Design review: a nanobody against a DUF86 domain-containing protein from Bacteroidales

The starting design is a 122-residue nanobody that meets the target with all three CDRs. Every structure and outcome here is computed, with effects on binding judged from predicted complexes and not from measurements.

Target sequence: MKDDRPYIDHILQAITKIRKYTENLTREEFENDELIQDAVIRNIEIIGEATKNLSKEFRKIHSNVPWRAMSGMRDKLIHDYVGIDFDVVWETIKEDMPILEDALKDL

Starting nanobody: QVQLVESGGGLVQPGGSLRLSCAASGFTISTYIMGWYRQAPGKQRELVARFLPGGNNYYADSVKGRFTISGDNAKNTVYLQMNSLKPEDTAVYYCNAATAASEYSLRLKQYWGQGTQVTVSS

Folding the sequences together gives this model.
């Protein structure tokens, strides 16, 4: 029997890791640290993959969460030959991920 | 165009109650992450409550048990019922709506209301 809870836990863990990796950095430090950048990108891919494994019913019940965007970012990372805009990634981490984390915590 | 209009703020004595409303237009509240924030003078804006239909609503520790967030899809409105108000609840309260900026971005587009003043004073 498939349960959506483990995938939500994976998403939350990935967000927590991203925030922890970057919590003591400035934007400039993040943009110049390829190791941290790679770690962040890996966790964004985990978020997208876990999102794709959620049941359609679960996603419909929680329609206020932007599930398609969460999985779509993974698809962009896989198919986009041009490099990632780490300035945009930084803004996502600092301004948007706390909102996503809060929306997911108690589902 | 997306618009959020807050109402219901005012002056109230400690222990009193207020109900804030956030009327939304240009989108359906069931498809956005809706929330209430507040900002006291000289302080950073802080999250107060987040409306999570189908799950448990989120509340900041400072307001748990006193504030209740709710939504009315028919009126496209989110409410914040504030009970047992304290002087430290004095702030401008803002409604916020967030959704994905695009199908291929984790970036959120956020919309803010103009704010409604809540003052708790004897």
């Amino acid at each position: 029997m498939k349960d959506d809870r483990p995938y939500i836990d994976h998403i939350l863990q990935a967000i927590t890791k991203i925030r922890k990796y970057t919590e003591n950095l400035t934007r400039e430090e993040f943009e110049n640290d390829e190791l941290i950048q790679d770690a962040v990108i890996r966790n964004i891919e985990i978020i997208g993959e876990a999102t794709k494994n959620l049941s359609k019913e679960f996603r419909k019940i929680h329609s206020n969460v932007p599930w398609r965007a969460m999985s779509g970012m993974r698809d962009k990372l896989i198919h986009d030959y041009v490099g990632i805009d780490f300035d945009v990634v930084w803004e996502t981490i600092k301004e948007d991920m706390p909102i996503l984390e809060d929306a997911l915590k108690d589902l | 165009q997306v618009q959020l209009v807050e109402s219901g703020g005012g002056l109230v004595q400690p222990g009193g109650s207020l109900r804030l409303s956030c009327a939304a237009s240009g989108f359906t509240i069931s498809t956005y992450i809706m929330g209430w924030y507040r900002q006291a003078p000289g302080k950073q804006r802080e999250l107060v409550a987040r409306f999570l239909p189908g799950g448990n609503n989120y509340y900041a520790d400072s307001v748990k048990g006193r504030f209740t967030i709710s939504g009315d899809n028919a009126k496209n409105t989110v409410y914040l019922q504030m009970n047992s108000l304290k002087p430290e609840d004095t702030a401008v309260y803002y409604c916020n709506a967030a959704t994905a900026a695009s199908e291929y971005s984790l970036r959120l587009k956020q919309y803010w209301g103009q704010g409604t003043q809540v003052t708790v004073s004897s």

Residues are numbered sequentially along each chain, without an antibody numbering scheme. In CDR1, S30 hydrogen-bonds to the target loop at S63 and N64, and I33 rests on target I99 and A103. In CDR2, R50 forms a salt bridge with target D102, while L52 lies against target A103. CDR3 reaches across the helices, setting L106 against target M73, R107 among target E91, E95 and D96, and L108 against target I99 and L100. Each trial edits the nanobody and is compared with the template, the best design up to that point.

Trial 1. Y104A removes a CDR3 ring that lies against target G72. Its predicted effect on binding is neutral, and the template stays. The alanine only grazes target K76, while binder L106 trades target M70 for V88. The ring apparently contributes little that the loop cannot make up.

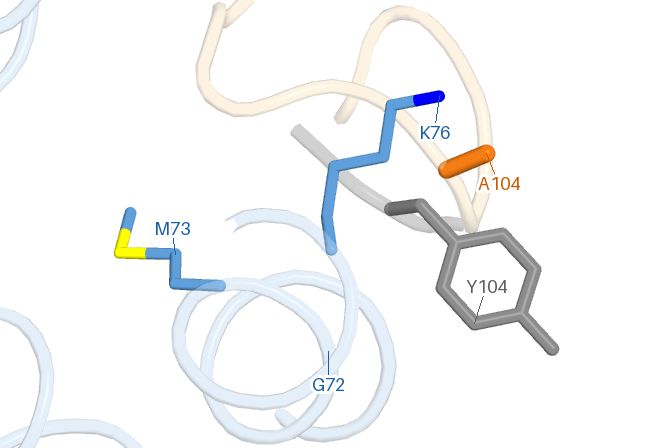
Y104A near target G72, M73 and K76, with the old side chain gray, the new one orange and target residues blue. Each close-up shows one of several predicted models, with close polar atoms joined by dashes; a bond that most other predictions lack is treated as absent in the text.

Trial 2. E103D shortens a CDR3 side chain that forms a salt bridge with target R68. The variant is likely on par with the template, which is kept. Aspartate makes the same bridge, presumably because the long, flexible arginine can reach either acid.

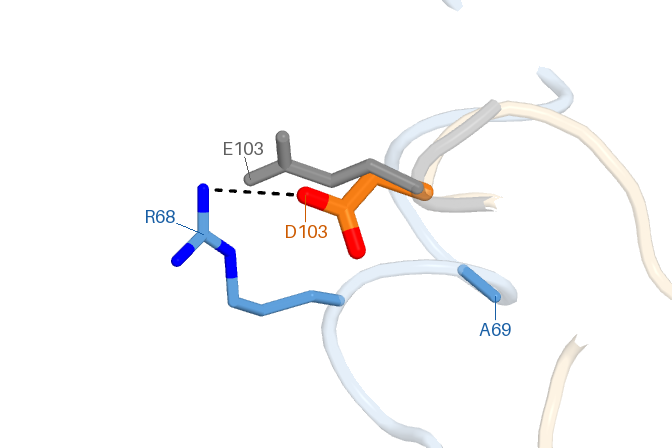
E103D beside target R68 and A69.

Trial 3. Y58K replaces a CDR2 tyrosine that has no steady contact with the target. With this edit the nanobody is predicted to bind better, and the variant becomes the template. K58 lies against target D102 and forms a salt bridge with it, joining binder R50. The added charge pair is the likely gain, although CDR3 contacts also shift, with Y104 leaving target G72 and L106 moving from target M70 to V88.

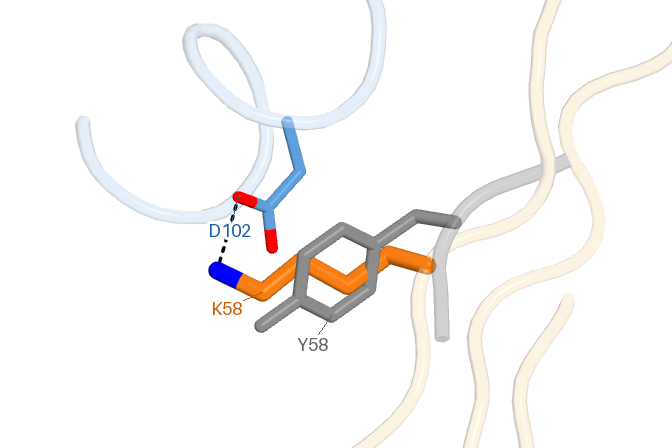
Y58K beside target D102.

Trial 4. L108E puts an acid in place of a CDR3 leucine that nestles against target D96, I99 and L100 and hydrogen-bonds to D96 through its backbone. Carrying it, the nanobody is expected to attach far less firmly. No reliable pose emerges, so there are no new contacts to read. The site probably needs leucine's shape and hydrophobicity, and a carboxylate would also sit close to the target's own D96.

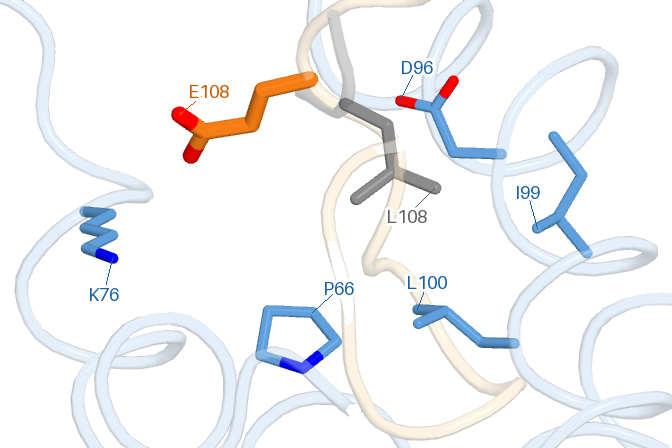
L108E laid onto the template's pose, among target P66, D96, I99 and L100.

Trial 5. L52F enlarges a CDR2 residue that sits against target D102 and A103. The computed effect on binding is unfavorable. Phenylalanine touches the same two residues, but binder I33 loses target A103, A98 loses target I99 and L106 loses target V88. K58 also ends up near the like-charged target K105. The ring may fit less closely than leucine and nudge its neighbors off the surface.

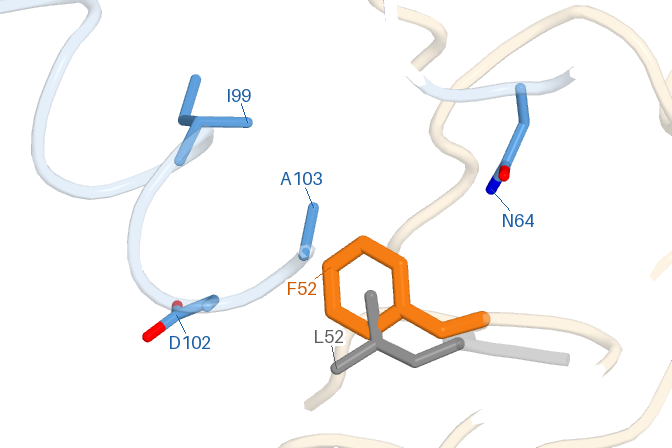
L52F with target N64, I99, D102 and A103.

Trial 6. S105Q lengthens a CDR3 serine that makes no consistent target contact. The result is likely a poorer binder than the template. Glutamine merely brushes target A69 and K76, and binder K58 again sits near target K105. These small differences do not clearly explain the loss.

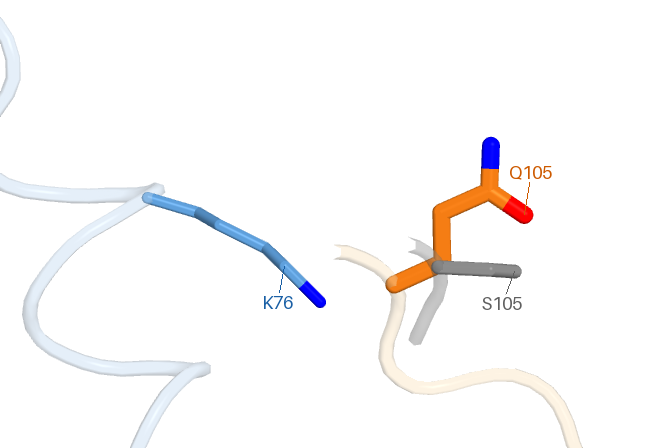
S105Q near target K76.

Trial 7. L52P substitutes proline for the leucine resting on target D102 and A103. With it, the nanobody is predicted to bind much worse. Proline keeps target A103 but touches D106 in place of D102. Its short ring probably cannot fill leucine's space, and it may also strain the CDR2 backbone.

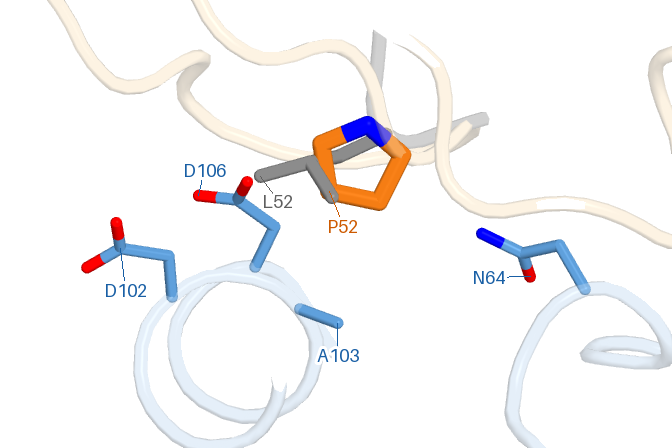
L52P with target N64, D102, A103 and D106.

Trial 8. R50F replaces the arginine that lies along target I99 and pairs with target D102. The modelled attachment is far less firm. Phenylalanine still contacts both residues, but the salt bridge is gone and binder K58 lies near target K105. Packing alone does not seem to replace the charge, and the ring may leave D102 partly covered with one partner fewer.

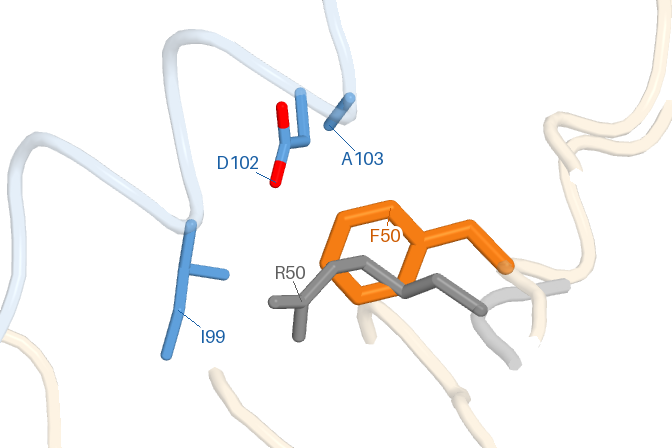
R50F against target I99, D102 and A103.

Trial 9. I33Y places a tyrosine where the CDR1 isoleucine meets target I99 and A103. The predicted effect on binding is strongly unfavorable. The complex no longer settles into a trustworthy pose. A plausible reason is that this snug, nonpolar spot has no room for a long ring with a polar tip.

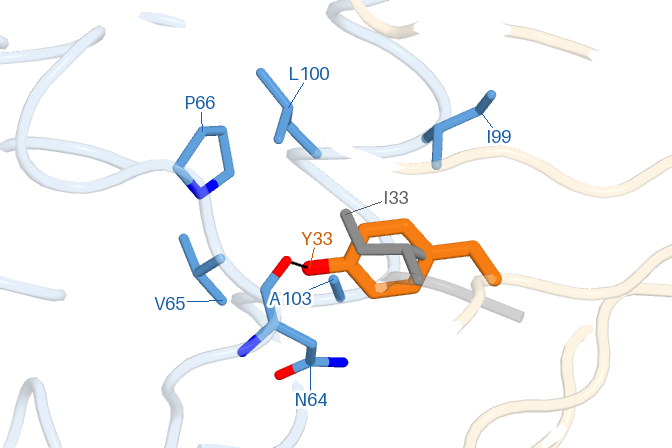
I33Y among target N64, P66, I99, L100 and A103.

Trial 10. S30R alters a CDR1 residue whose backbone hydrogen-bonds to target S63 and N64. The variant is likely about as good a binder as the template, which stays. Arginine keeps both bonds and adds nothing. Since the contacts run through the main chain, the side chain probably matters little.

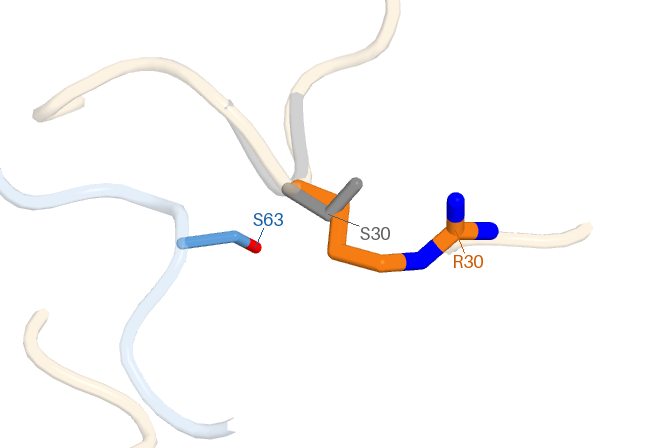
S30R beside target S63.

Trial 11. R107K keeps the charge of a CDR3 residue that contacts target V88, E91, T92 and D96, with salt bridges to E91 and D96. With lysine, the nanobody is expected to bind much worse. K107 bridges to target E95 and D96, but loses the E91 bridge and the packing on V88 and T92. Other CDR3 contacts rearrange too, with A98 leaving target I99 and L106 swapping target V88 for M70. Charge alone seems insufficient, as arginine's broad, flat guanidinium can pair with acids while also covering the surface between them.

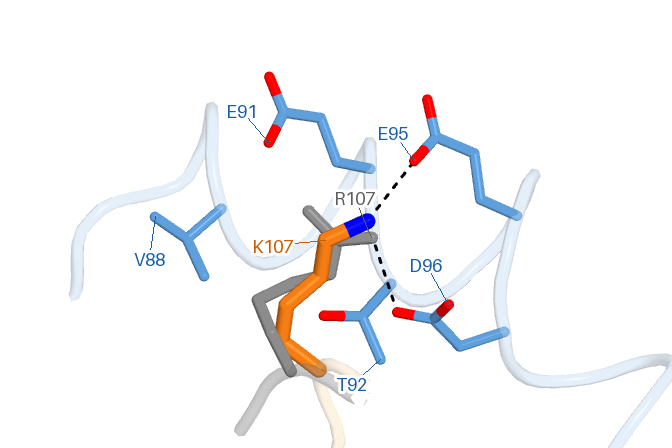
R107K among target V88, E91, T92, E95 and D96.

Trial 12. P53L replaces a CDR2 proline that only skims target H62 and N64. Carrying it, the nanobody is predicted to attach about as firmly, so the edit is not kept. L53 rests on target N64 and makes a backbone hydrogen bond to target H62, while binder K58 sits near target K105. The gains may be small or offset, and the nearby like charge does not always bring a net loss.

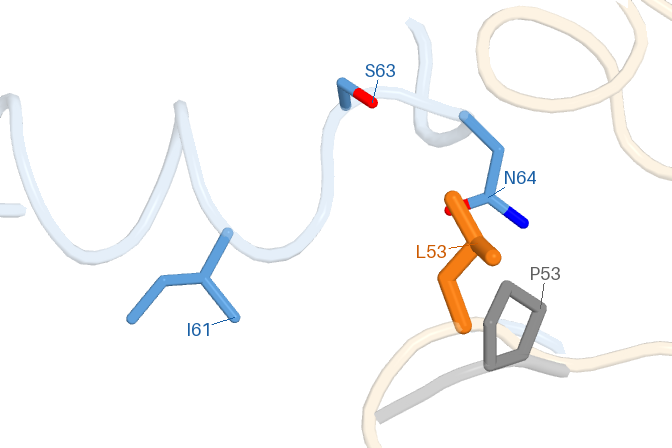
P53L near target I61, S63 and N64.

Trial 13. L108P puts proline in place of the leucine that packs against target D96, I99 and L100 and bonds to D96 through its backbone. The computed effect on binding is heavily unfavorable. No dependable pose is found. Proline lacks both leucine's reach and a backbone NH to donate to D96, so it probably gives up the packing and the hydrogen bond together.

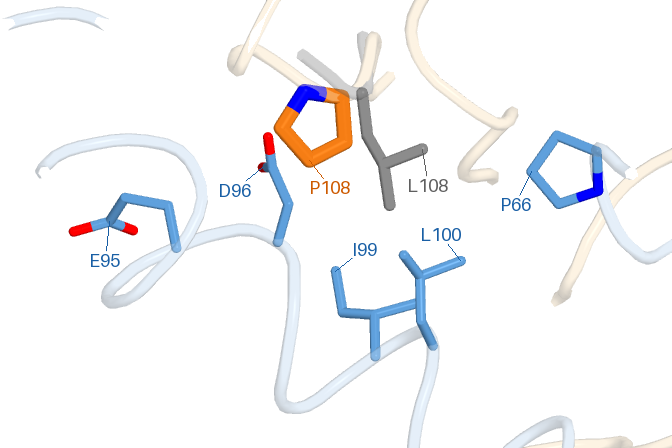
L108P laid onto the template's pose, with target P66, D96, I99 and L100.

Trial 14. Y32S shrinks a CDR1 tyrosine that has only a glancing contact with target N64. This is likely a weaker binder than the template. Serine touches N64 just as lightly, so the contacts offer no explanation. The ring may help support the nanobody's own loops.

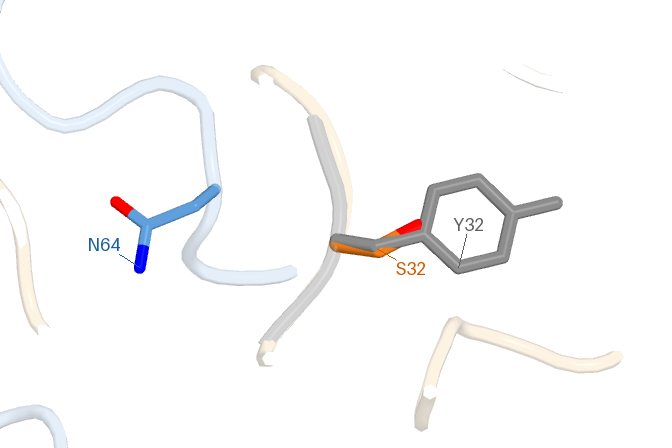
Y32S near target N64.

Trial 15. L108Y brings an aromatic ring to the leucine's site against target D96, I99 and L100. With it, the nanobody is predicted to bind far worse. Again the pose is too uncertain to interpret. An acid, a proline and a large ring all fare badly here, which suggests a pocket closely matched to leucine's size and character.

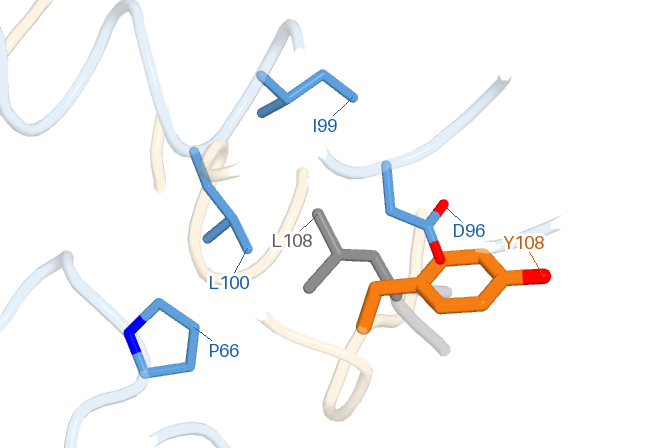
L108Y laid onto the template's pose, among target P66, D96, I99 and L100.

Trial 16. G54Y adds a side chain to a CDR2 glycine that is barely within reach of target H62 and L107. The nanobody is expected to attach more firmly, and this variant, which retains Y58K, becomes the template. The tyrosine packs against target H62, and binder S105 gains a backbone hydrogen bond to target K76. The ring probably helps by covering unused surface at the edge of the interface.

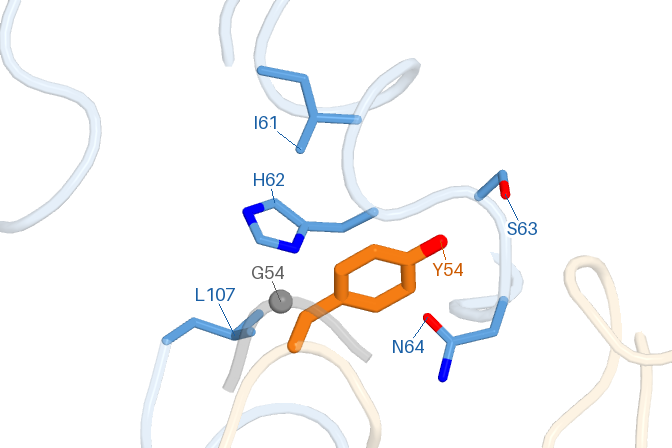
G54Y beside target I61, H62, S63, N64 and L107.

Trial 17. T31N exchanges a CDR1 threonine that lightly touches target S63 and N64. Its predicted effect on binding is negligible, and the template is unchanged. Asparagine gains a hydrogen bond to target S63. Such a bond at the rim may do little more than replace one with water.

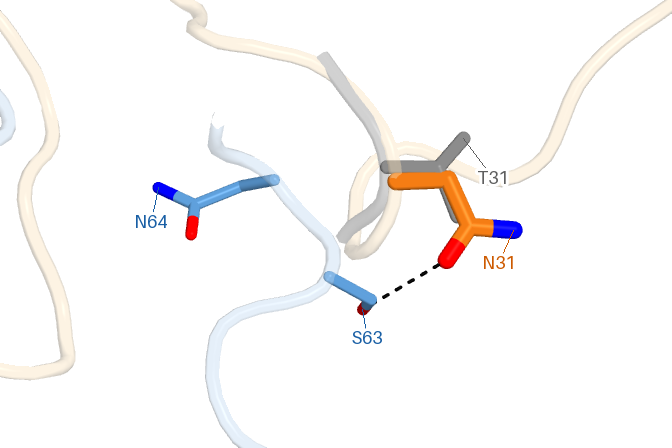
T31N beside target S63 and N64.

Trial 18. L52R introduces a charge where leucine contacts target D102 and A103. The variant is likely a poorer binder than the template. Arginine hydrogen-bonds to the backbone of target D102 and K105, and binder P53 gains contact with target N64. However, R50 loses its packing on target D102, Y54 comes off target H62, and N56 loses a hydrogen bond to target D106. As with phenylalanine and proline, the replacement appears not to reproduce leucine's compact fit.

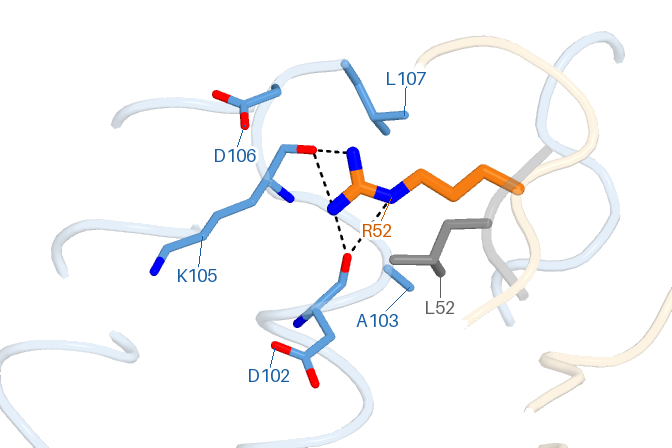
L52R with target D102, A103, K105, D106 and L107.

Trial 19. L106F enlarges a CDR3 leucine that by now touches target M73, K76, V88, V89 and T92. With this edit the nanobody is predicted to bind better, and the variant becomes the template. The ring gives up target V89, keeps the others and reaches G72 and L77. Binder R107 gains a hydrogen bond to target T92 and loses its packing on D96, while S105 loses its backbone bond to target K76. This broad, largely nonpolar patch seems to have room for a ring that covers more of it.

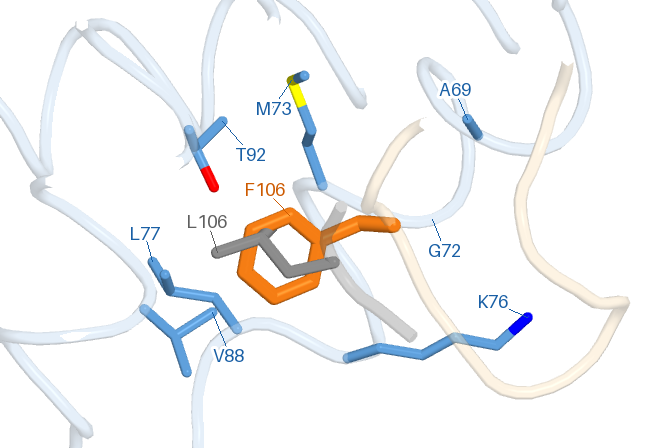
L106F among target G72, M73, K76, L77, V88 and T92.

The best design overall carries G54Y+Y58K+L106F. It is predicted to bind far better than the starting nanobody, and its modelled interface is confident. In that model Y54 also packs on target N64 and hydrogen-bonds to the backbone of target I61.

Final nanobody: QVQLVESGGGLVQPGGSLRLSCAASGFTISTYIMGWYRQAPGKQRELVARFLPYGNNKYADSVKGRFTISGDNAKNTVYLQMNSLKPEDTAVYYCNAATAASEYSFRLKQYWGQGTQVTVSS

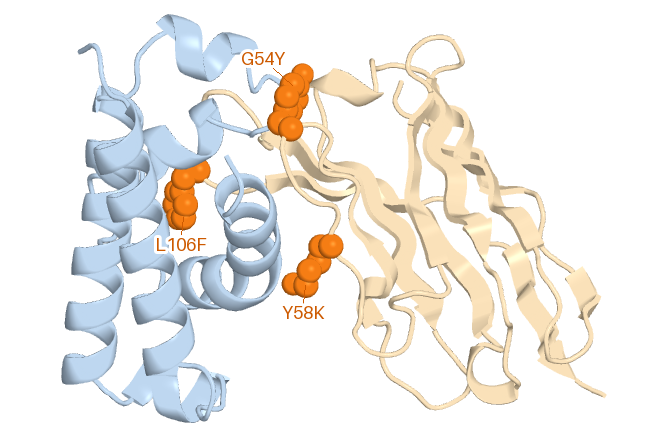
The whole final complex, with the target pale blue, the nanobody pale orange and the side chains that differ from the start as orange spheres.

For this target, the predictions favor a closely fitted aliphatic core on the helix bearing I99, L100 and A103. The binder supplies it with I33, L52 and L108, the last also bonding to target D96 through its backbone. The target's acids call for positive partners: R50 and K58 at D102, and specifically arginine at binder position 107 for E91 and D96. Aromatic rings are favored where there is room, with F106 on the patch around target M73, L77 and V88, and Y54 against target H62. Binder positions 30, 31, 53, 103 and 104 tolerate the substitutions tried, without a clear gain.

The predictions argue against rings in the aliphatic core, against proline or charge at binder positions 52 and 108, and against giving up either R50 or R107. They also favor keeping binder Y32 and S105 over the replacements tried, even though neither side chain has much contact with the target.